Designing a helical minibinder against a DUF2442 domain

This site poses the problem of holding on to a surface that is largely loop, rich in acidic side chains and dotted with nonpolar groups. Charged groups are well served by water, so a binder that covers them must offer good partners in exchange, while also fitting the nonpolar patches between them. The target is a bacterial DUF2442 domain-containing protein, and the binder is a 91-residue helical miniprotein.

Target sequence: MYKGVIEVKPLEDFKLDLKFENGERRVFDLSRYLNKGKFAELKNMQMFNSARVAFDSVEWANGIDIDPETLYNESKCF

Starting binder: SARLMRALEAVMRPLKDRLDSADLSEENRSNAKAAKFMLYRSIKNLILSGRLTKEAIRENFDAYIRALKENGAPQDAVDAARLGAEILIAQ

Predicted structure:
């Protein structure tokens, strides 16, 4: 089932605090993405901290995003 | 490409609003919302890579419109998507 992101808060150690439209809060760990293409730019903390919600997903100032289903399926409950 | 990104976000807002207000089953809403995100991402990536064409806009919005119809979305959602395509093409 599709679960859109409604809030994002960047945390330490390249983690994201996510709130989904179904009320769940989950933590997503970006670490394994930091060696992949433009995701490597997120090692810069100003760029990492630019995370915002864009149309149910998380998007950064350099234009990359992670789709909502990946964010949900790979995140973990608090 | 900032102008085109602002235009994309402006056309996507009514699409979100129409879909959010539609009376759809949970499954059909889920499928339609996934299609809406794919439309946004596809056009965004074309803008950011400098590869957006009028033909690509038409193809991507047509795919979204088909997904709306397959999932029972009301005509006003379809009409908003058609208008969004025309607005973006005119940029």
């Amino acid at each position: 089932m599709y679960k859109g992101v409604i809030e994002v808060k960047p945390l330490e150690d390249f983690k994201l605090d996510l709130k989904f439209e179904n009320g769940e809060r989950r933590v997503f760990d970006l670490s394994r993405y930091l060696n992949k293409g433009k995701f490597a730019e997120l090692k810069n903390m100003q760029m990492f901290n630019s995370a915002r919600v864009a149309f149910d997903s998380v998007e950064w100032a350099n234009g990359i995003d992670i789709d909502p289903e990946t964010l949900y399926n790979e995140s973990k409950c608090f | 490409s900032a102008r085109l990104m602002r235009a994309l976000e402006a056309v996507m807002r009514p699409l979100k609003d129409r879909l959010d207000s539609a009376d759809l089953s949970e499954e059909n809403r889920s499928n339609a919302k996934a299609a809406k995100f794919m439309l946004y991402r596809s056009i965004k990536n074309l803008i950011l890579s400098g590869r957006l064409t009028k033909e690509a806009i038409r193809e991507n919005f047509d795919a979204y419109i088909r997904a709306l119809k397959e999932n029972g979305a009301p005509q006003d959602a379809v009409d908003a998507a058609r208008l969004g395509a025309e607005i973006l093409i005119a940029q």

All structures and binding effects here are computed rather than measured, and they may be mistaken. The binder meets the target mainly through helix 2, with help from helix 1. Each candidate is made from the baseline, the best design so far, and compared with it.

With R41P/L48I, both in helix 2, predicted affinity falls. Binder R41 forms salt bridges with target D65 and D67, whereas proline only grazes target R52. Binder L48 rests against target G63, but isoleucine finds no lasting contact. The binder also sits differently, plausibly because proline removes a charge and strains the helix.

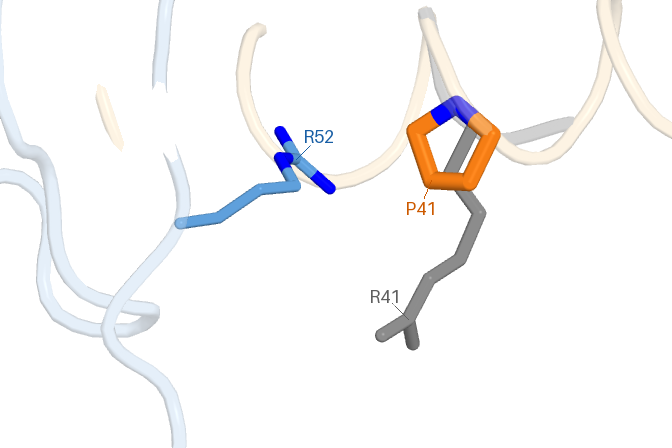
R41P near target R52, with the old binder laid onto the new pose, the old side chain gray, the new one orange and target residues blue. Here and below, any dashes link polar atoms that lie close in one sampled model; the text follows the consensus of the predictions, so the two can differ.

M12Y/F37V/K44R is predicted to destabilize the complex greatly, and no reliable binding arrangement emerges. In the baseline, M12 of helix 1 lies against target F55, and F37 of helix 2 covers target S57, D67 and P68. Binder K44 pairs with target E59 and D65 and hydrogen-bonds to the G63 backbone. All three side chains change shape, so the blame cannot be divided.

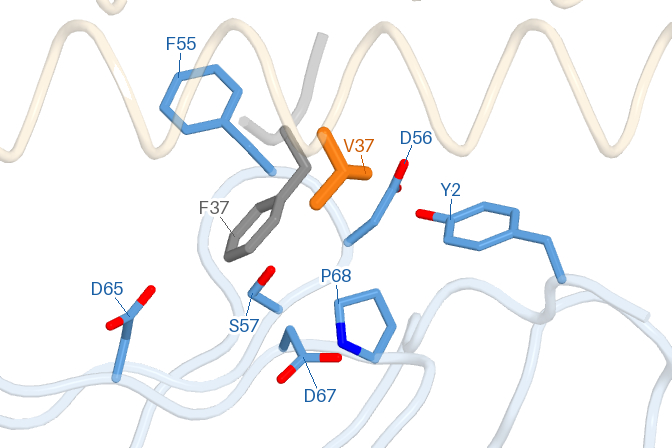
F37V with target Y2, F55, D56, S57, D65, D67 and P68.

For S30A/D76S, the predicted effect is positive, and this becomes the baseline. Binder S30 in helix 2 gives up a hydrogen bond to the backbone of target Y2, which alanine scarcely reaches. Position 76 in helix 4 makes no stable target contact either way. These contacts do not explain the gain.

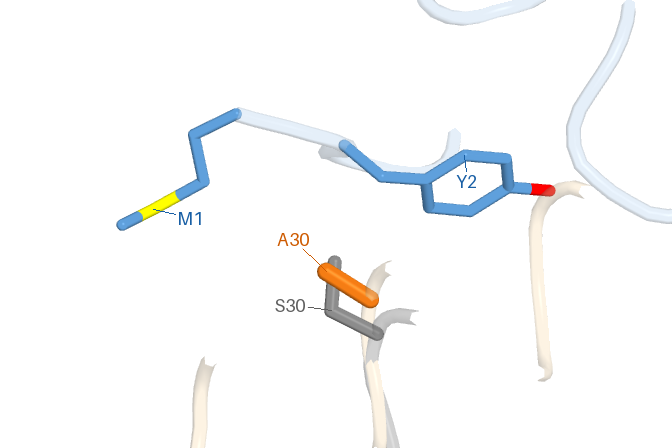
S30A beside target M1 and Y2.

Predicted affinity decreases with A30S/M38Q. The restored serine regains its backbone hydrogen bond to target Y2 and packs against that residue. Position 38 in helix 2 stays out of the interface. Glutamine there might disturb the binder's own packing, but that edit is not tested alone.

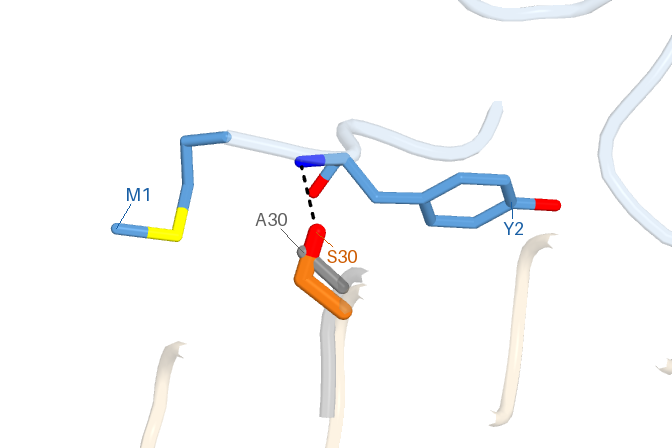
A30S beside target M1 and Y2.

A30S/A34N/A56K is predicted to diminish binding. Serine again bonds to the backbone of target Y2, while asparagine at position 34 of helix 2 simply leans on Y2, as alanine does. Binder position 56 in helix 3 has no steady partner on the target before or after. The contacts offer no clear cause.

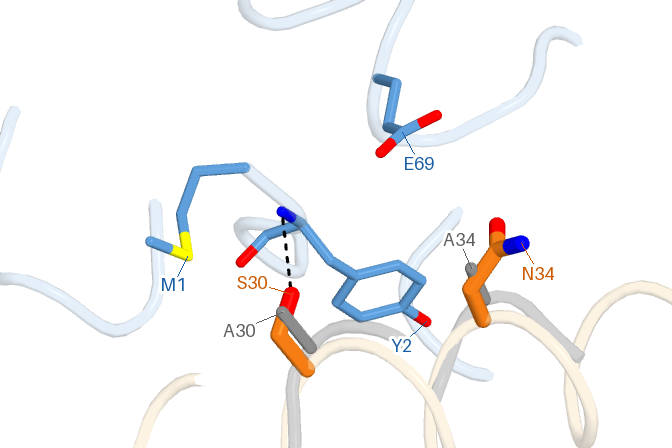
A34N and A30S with target M1, Y2 and E69.

Under E9H/Y40R/R41Y, predicted affinity falls steeply, and the binder cannot be placed with confidence. Baseline E9 in helix 1 pairs with target R52 and touches F55, while Y40 in helix 2 packs against target F55 and hydrogen-bonds to E59. Binder R41 bridges target D65 and D67. Moving the arginine one position along apparently cannot make up for changing all three.

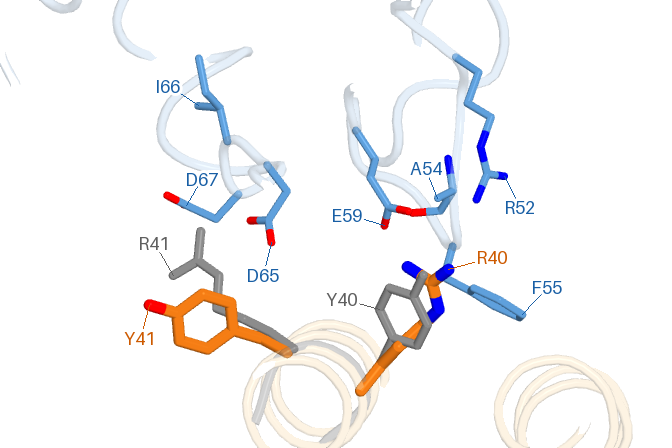
Y40R and R41Y laid onto the earlier design's pose, near target R52, F55, E59, D65 and D67.

K33E/K44L has a strongly negative predicted effect and yields no dependable model of the complex. Binder K33 in helix 2 lies along target Y2 and forms a salt bridge with E21, so glutamate would bring like charges together. Leucine at 44 can neither pair with target E59 and D65 nor donate a side-chain hydrogen bond to G63.

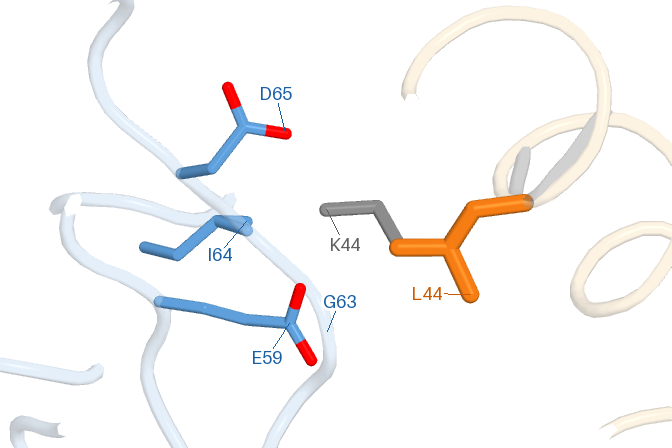
K44L laid onto the earlier design's pose, with target E59, G63, I64 and D65.

Predicted affinity drops sharply for K33V/R41K/K44N, whose placement is also uncertain. Valine and asparagine remove the charges facing target E21, E59 and D65. Lysine at 41 stays positive, but lacks the broad guanidinium group with which arginine engages target D65 and D67.

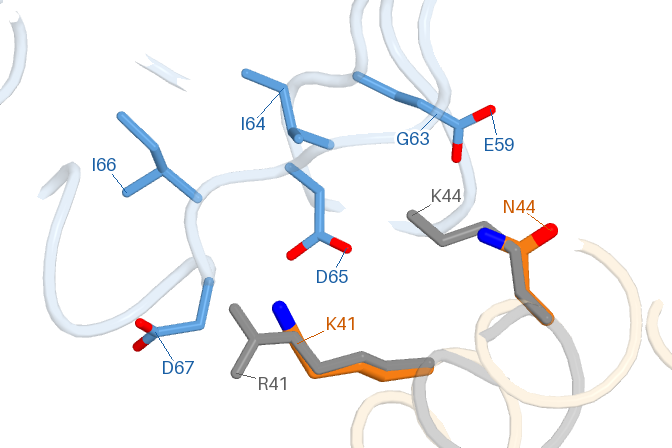
K44N and R41K laid onto the earlier design's pose, near target E59, G63, D65 and D67.

R41H/K44E is predicted to destabilize the complex severely, leaving no trustworthy pose. Histidine is shorter than arginine and mostly neutral, and glutamate puts a negative charge where lysine meets target E59 and D65. This acidic cluster probably needs positive partners.

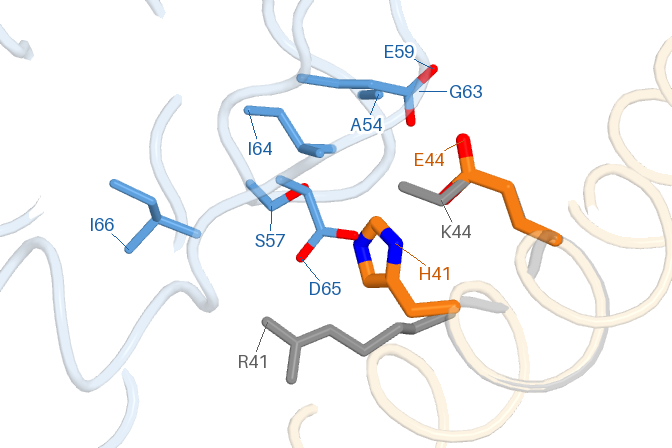
K44E and R41H laid onto the earlier design's pose, near target E59, G63 and D65.

The single edit F37Y brings a large decrease in predicted affinity. The ring still covers target S57, D67 and P68, and its hydroxyl adds a hydrogen bond to D65. However, binder R41 loses its salt bridge with target D67. The hydroxyl may intrude on the charged network, so that the added bond comes at a net cost.

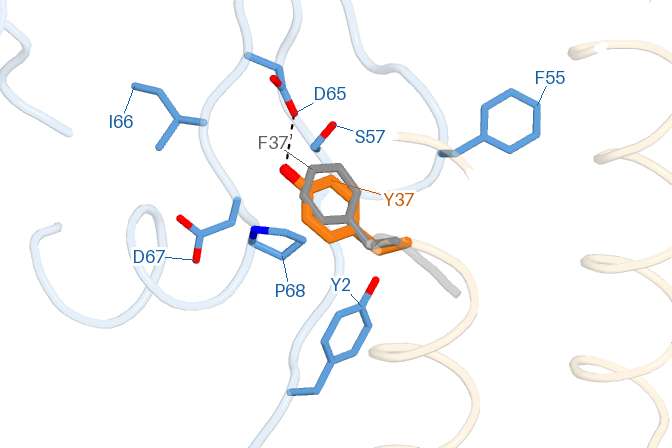
F37Y with target S57, D65, D67, P68 and their neighbors.

K33V/R41K is predicted to diminish binding greatly, with no convincing pose. Binder K44 is intact here, so it cannot secure the interface by itself. The cause could be losing the lysine that meets target Y2 and E21, altering the partner of D65 and D67, or both.

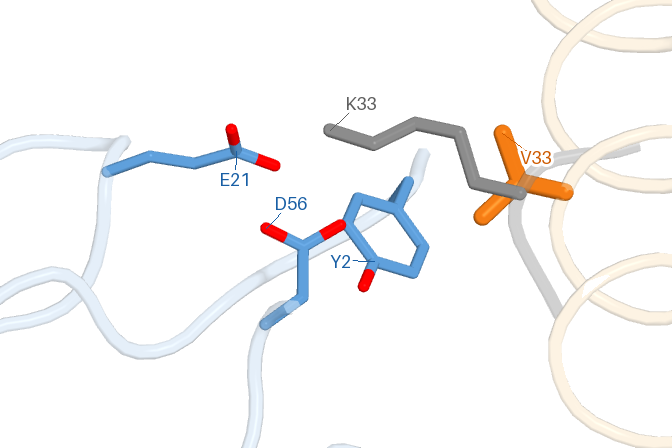
K33V with target Y2, E21 and D56.

For E9W/Y40H, the predicted effect is strongly negative. Tryptophan spreads over target R52, A54 and F55 but forfeits the R52 salt bridge. Histidine stays against target F55 without tyrosine's hydrogen bond to E59. Binder K16 gains contact with target F55 and a salt bridge to D56, while binder R41 loses its bridge to D67. The added packing seems a poor trade for these polar pairs.

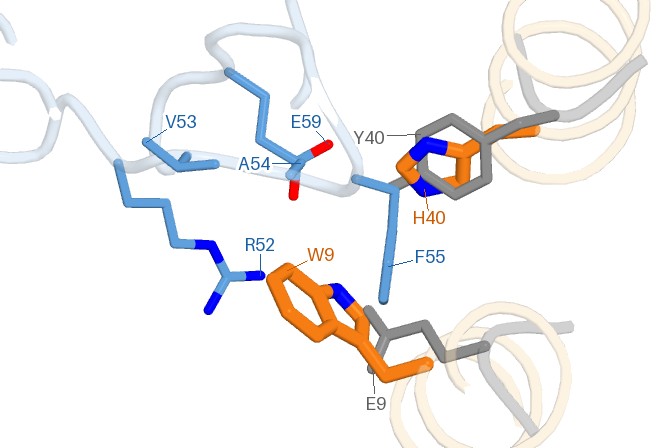
E9W and Y40H near target R52, A54, F55 and E59.

A30S/K36P/A67V is predicted to stabilize the complex and becomes the baseline. None of the new residues, including binder V67 in helix 3, touches the target consistently. Proline in helix 2 gives up the K36 salt bridge to target D56, but K16 of helix 1 takes it over and joins binder R13 against target F55. Binder E9 leaves F55, and R41 loses its bridge to target D67. The benefit may come from a small repositioning of the helices, though no single edit can be credited.

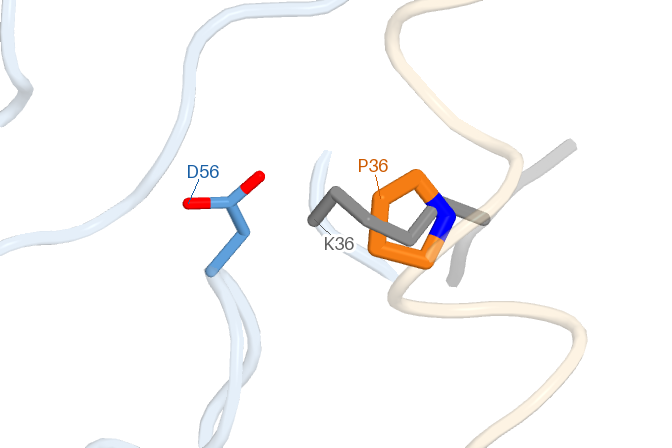
K36P beside target D56.

With A34N alone, predicted affinity rises, and the edit is carried forward. Where alanine only packs against target Y2, asparagine now makes hydrogen bonds to it, involving backbone as well as side chain. Binder R29 and K33 settle against target M1 and binder K16 against D56, while L48 slips off target G63. The same edit makes no such bonds in the earlier A30S/A34N/A56K candidate, so its value probably depends on the surrounding structure.

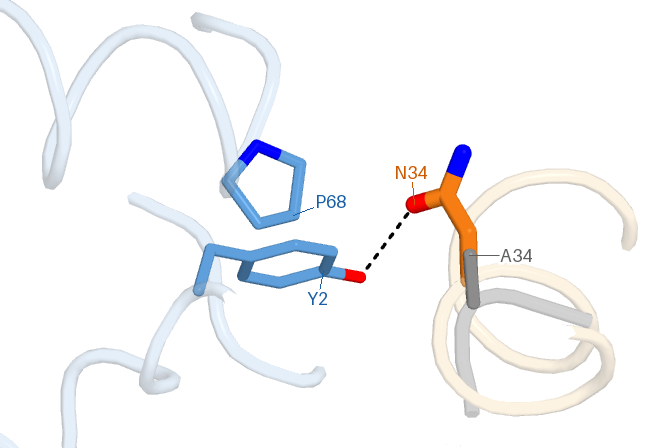
A34N with target Y2 and P68.

Predicted affinity decreases greatly with E9Y/R29L. Tyrosine lies against target F55 but cannot keep the R52 salt bridge, and leucine in helix 2 loses arginine's contact with target M1. Binder F37 gains contact with F55, yet K33 leaves M1 and N34 loses its hydrogen bonds to target Y2. The hold on the target's N-terminus appears to loosen.

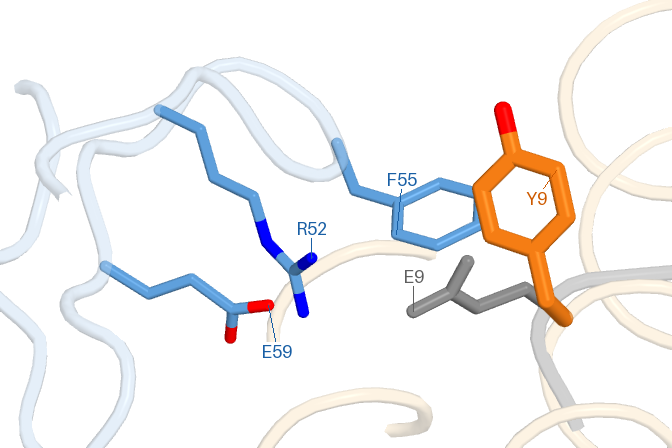
E9Y with target R52, F55 and E59.

N34D is predicted to diminish binding by a wide margin. Aspartate is about the size of asparagine but has no side-chain hydrogen-bond donor, and it merely rests on target Y2. Binder K33 gains bonds to target Y2 and D56, while K16 stops packing on D56, and R41 loses its packing on D65 and a bridge to D67 that the baseline has regained. A neutral amide likely suits this acidic neighborhood better than another negative charge.

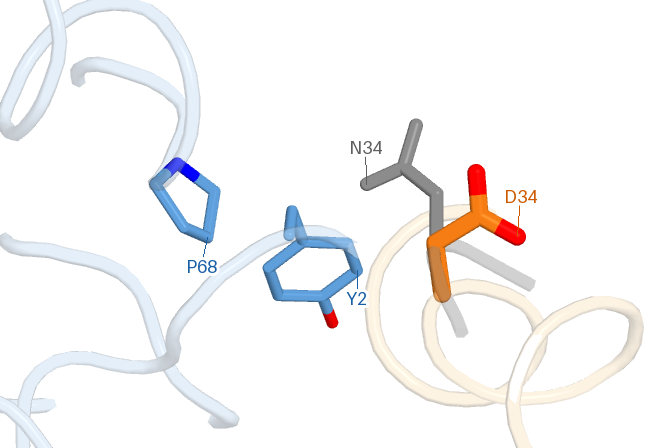
N34D with target Y2 and P68.

E9D/M12E/L48M carries a large negative predicted effect, and the binder's position is unresolved. Aspartate shortens the reach toward target R52, and glutamate puts a charge where methionine packs against target F55. Binder L48 has only a marginal contact with target G63 to lose, so the helix 1 edits are the likelier cause.

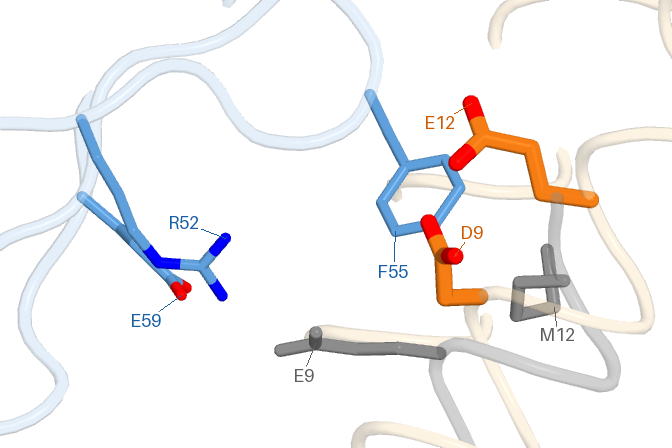
E9D and M12E laid onto the earlier design's pose, with target R52, F55 and E59.

With F37L, predicted affinity falls a long way. Phenylalanine spans target S57, D65, D67 and P68, whereas leucine keeps only P68 of these and touches F55. Binder K33 and N34 add contacts with target Y2, but binder R13, K16 and R29 lose packing on F55, D56 and M1, respectively. Hydrophobicity alone seems insufficient without the broad, flat ring.

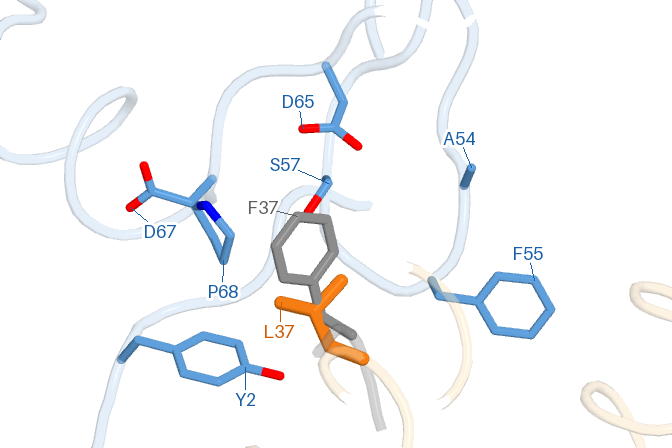
F37L with target F55, S57, D65, D67, P68 and nearby residues.

The best design is the baseline established by A34N. It differs from the start by A34N/K36P/A67V/D76S, with position 30 back to serine. Its interface is modelled with confidence, and its predicted binding is far better than that of the start.

Final binder: SARLMRALEAVMRPLKDRLDSADLSEENRSNAKNAPFMLYRSIKNLILSGRLTKEAIRENFDAYIRVLKENGAPQSAVDAARLGAEILIAQ

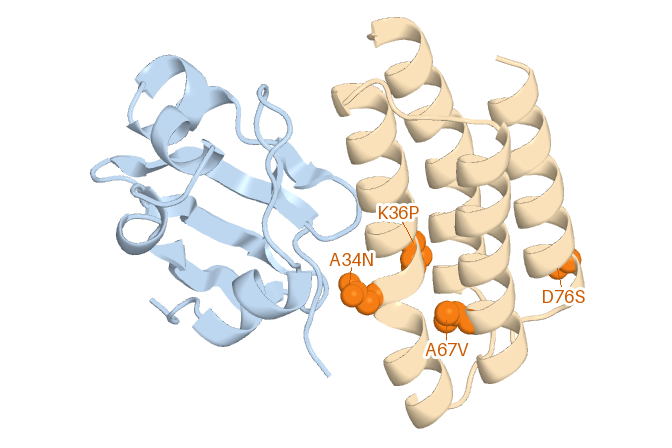
The whole final complex, with the target pale blue, the binder pale orange and side chains that differ from the start as orange spheres.

The predictions favor a binder whose helix 2 presents phenylalanine at 37 over target S57, D65, D67 and P68, and a neutral asparagine at 34 that can hydrogen-bond to target Y2. Single edits support these choices most directly. They also favor long, positive side chains opposite the acids: K33 for target E21, R41 for D65 and D67, and K44 for E59, D65 and the G63 backbone. Binder Y40 adds a ring against target A54 and F55 and hydrogen bonds to R52 and E59. On helix 1, the favored pattern is E9 opposite target R52, M12 and R13 against F55, and K16 opposite D56. The evidence for these positions is less direct, because they are edited only in groups or not at all.

The predictions argue against tyrosine or leucine at 37, aspartate at 34, and combinations that remove or reverse the positive charges at 33, 41 and 44 or trade the salt bridge at 9 for aromatic packing. Even substitutions that keep the charge deserve caution, and a new contact should be weighed against what it displaces elsewhere.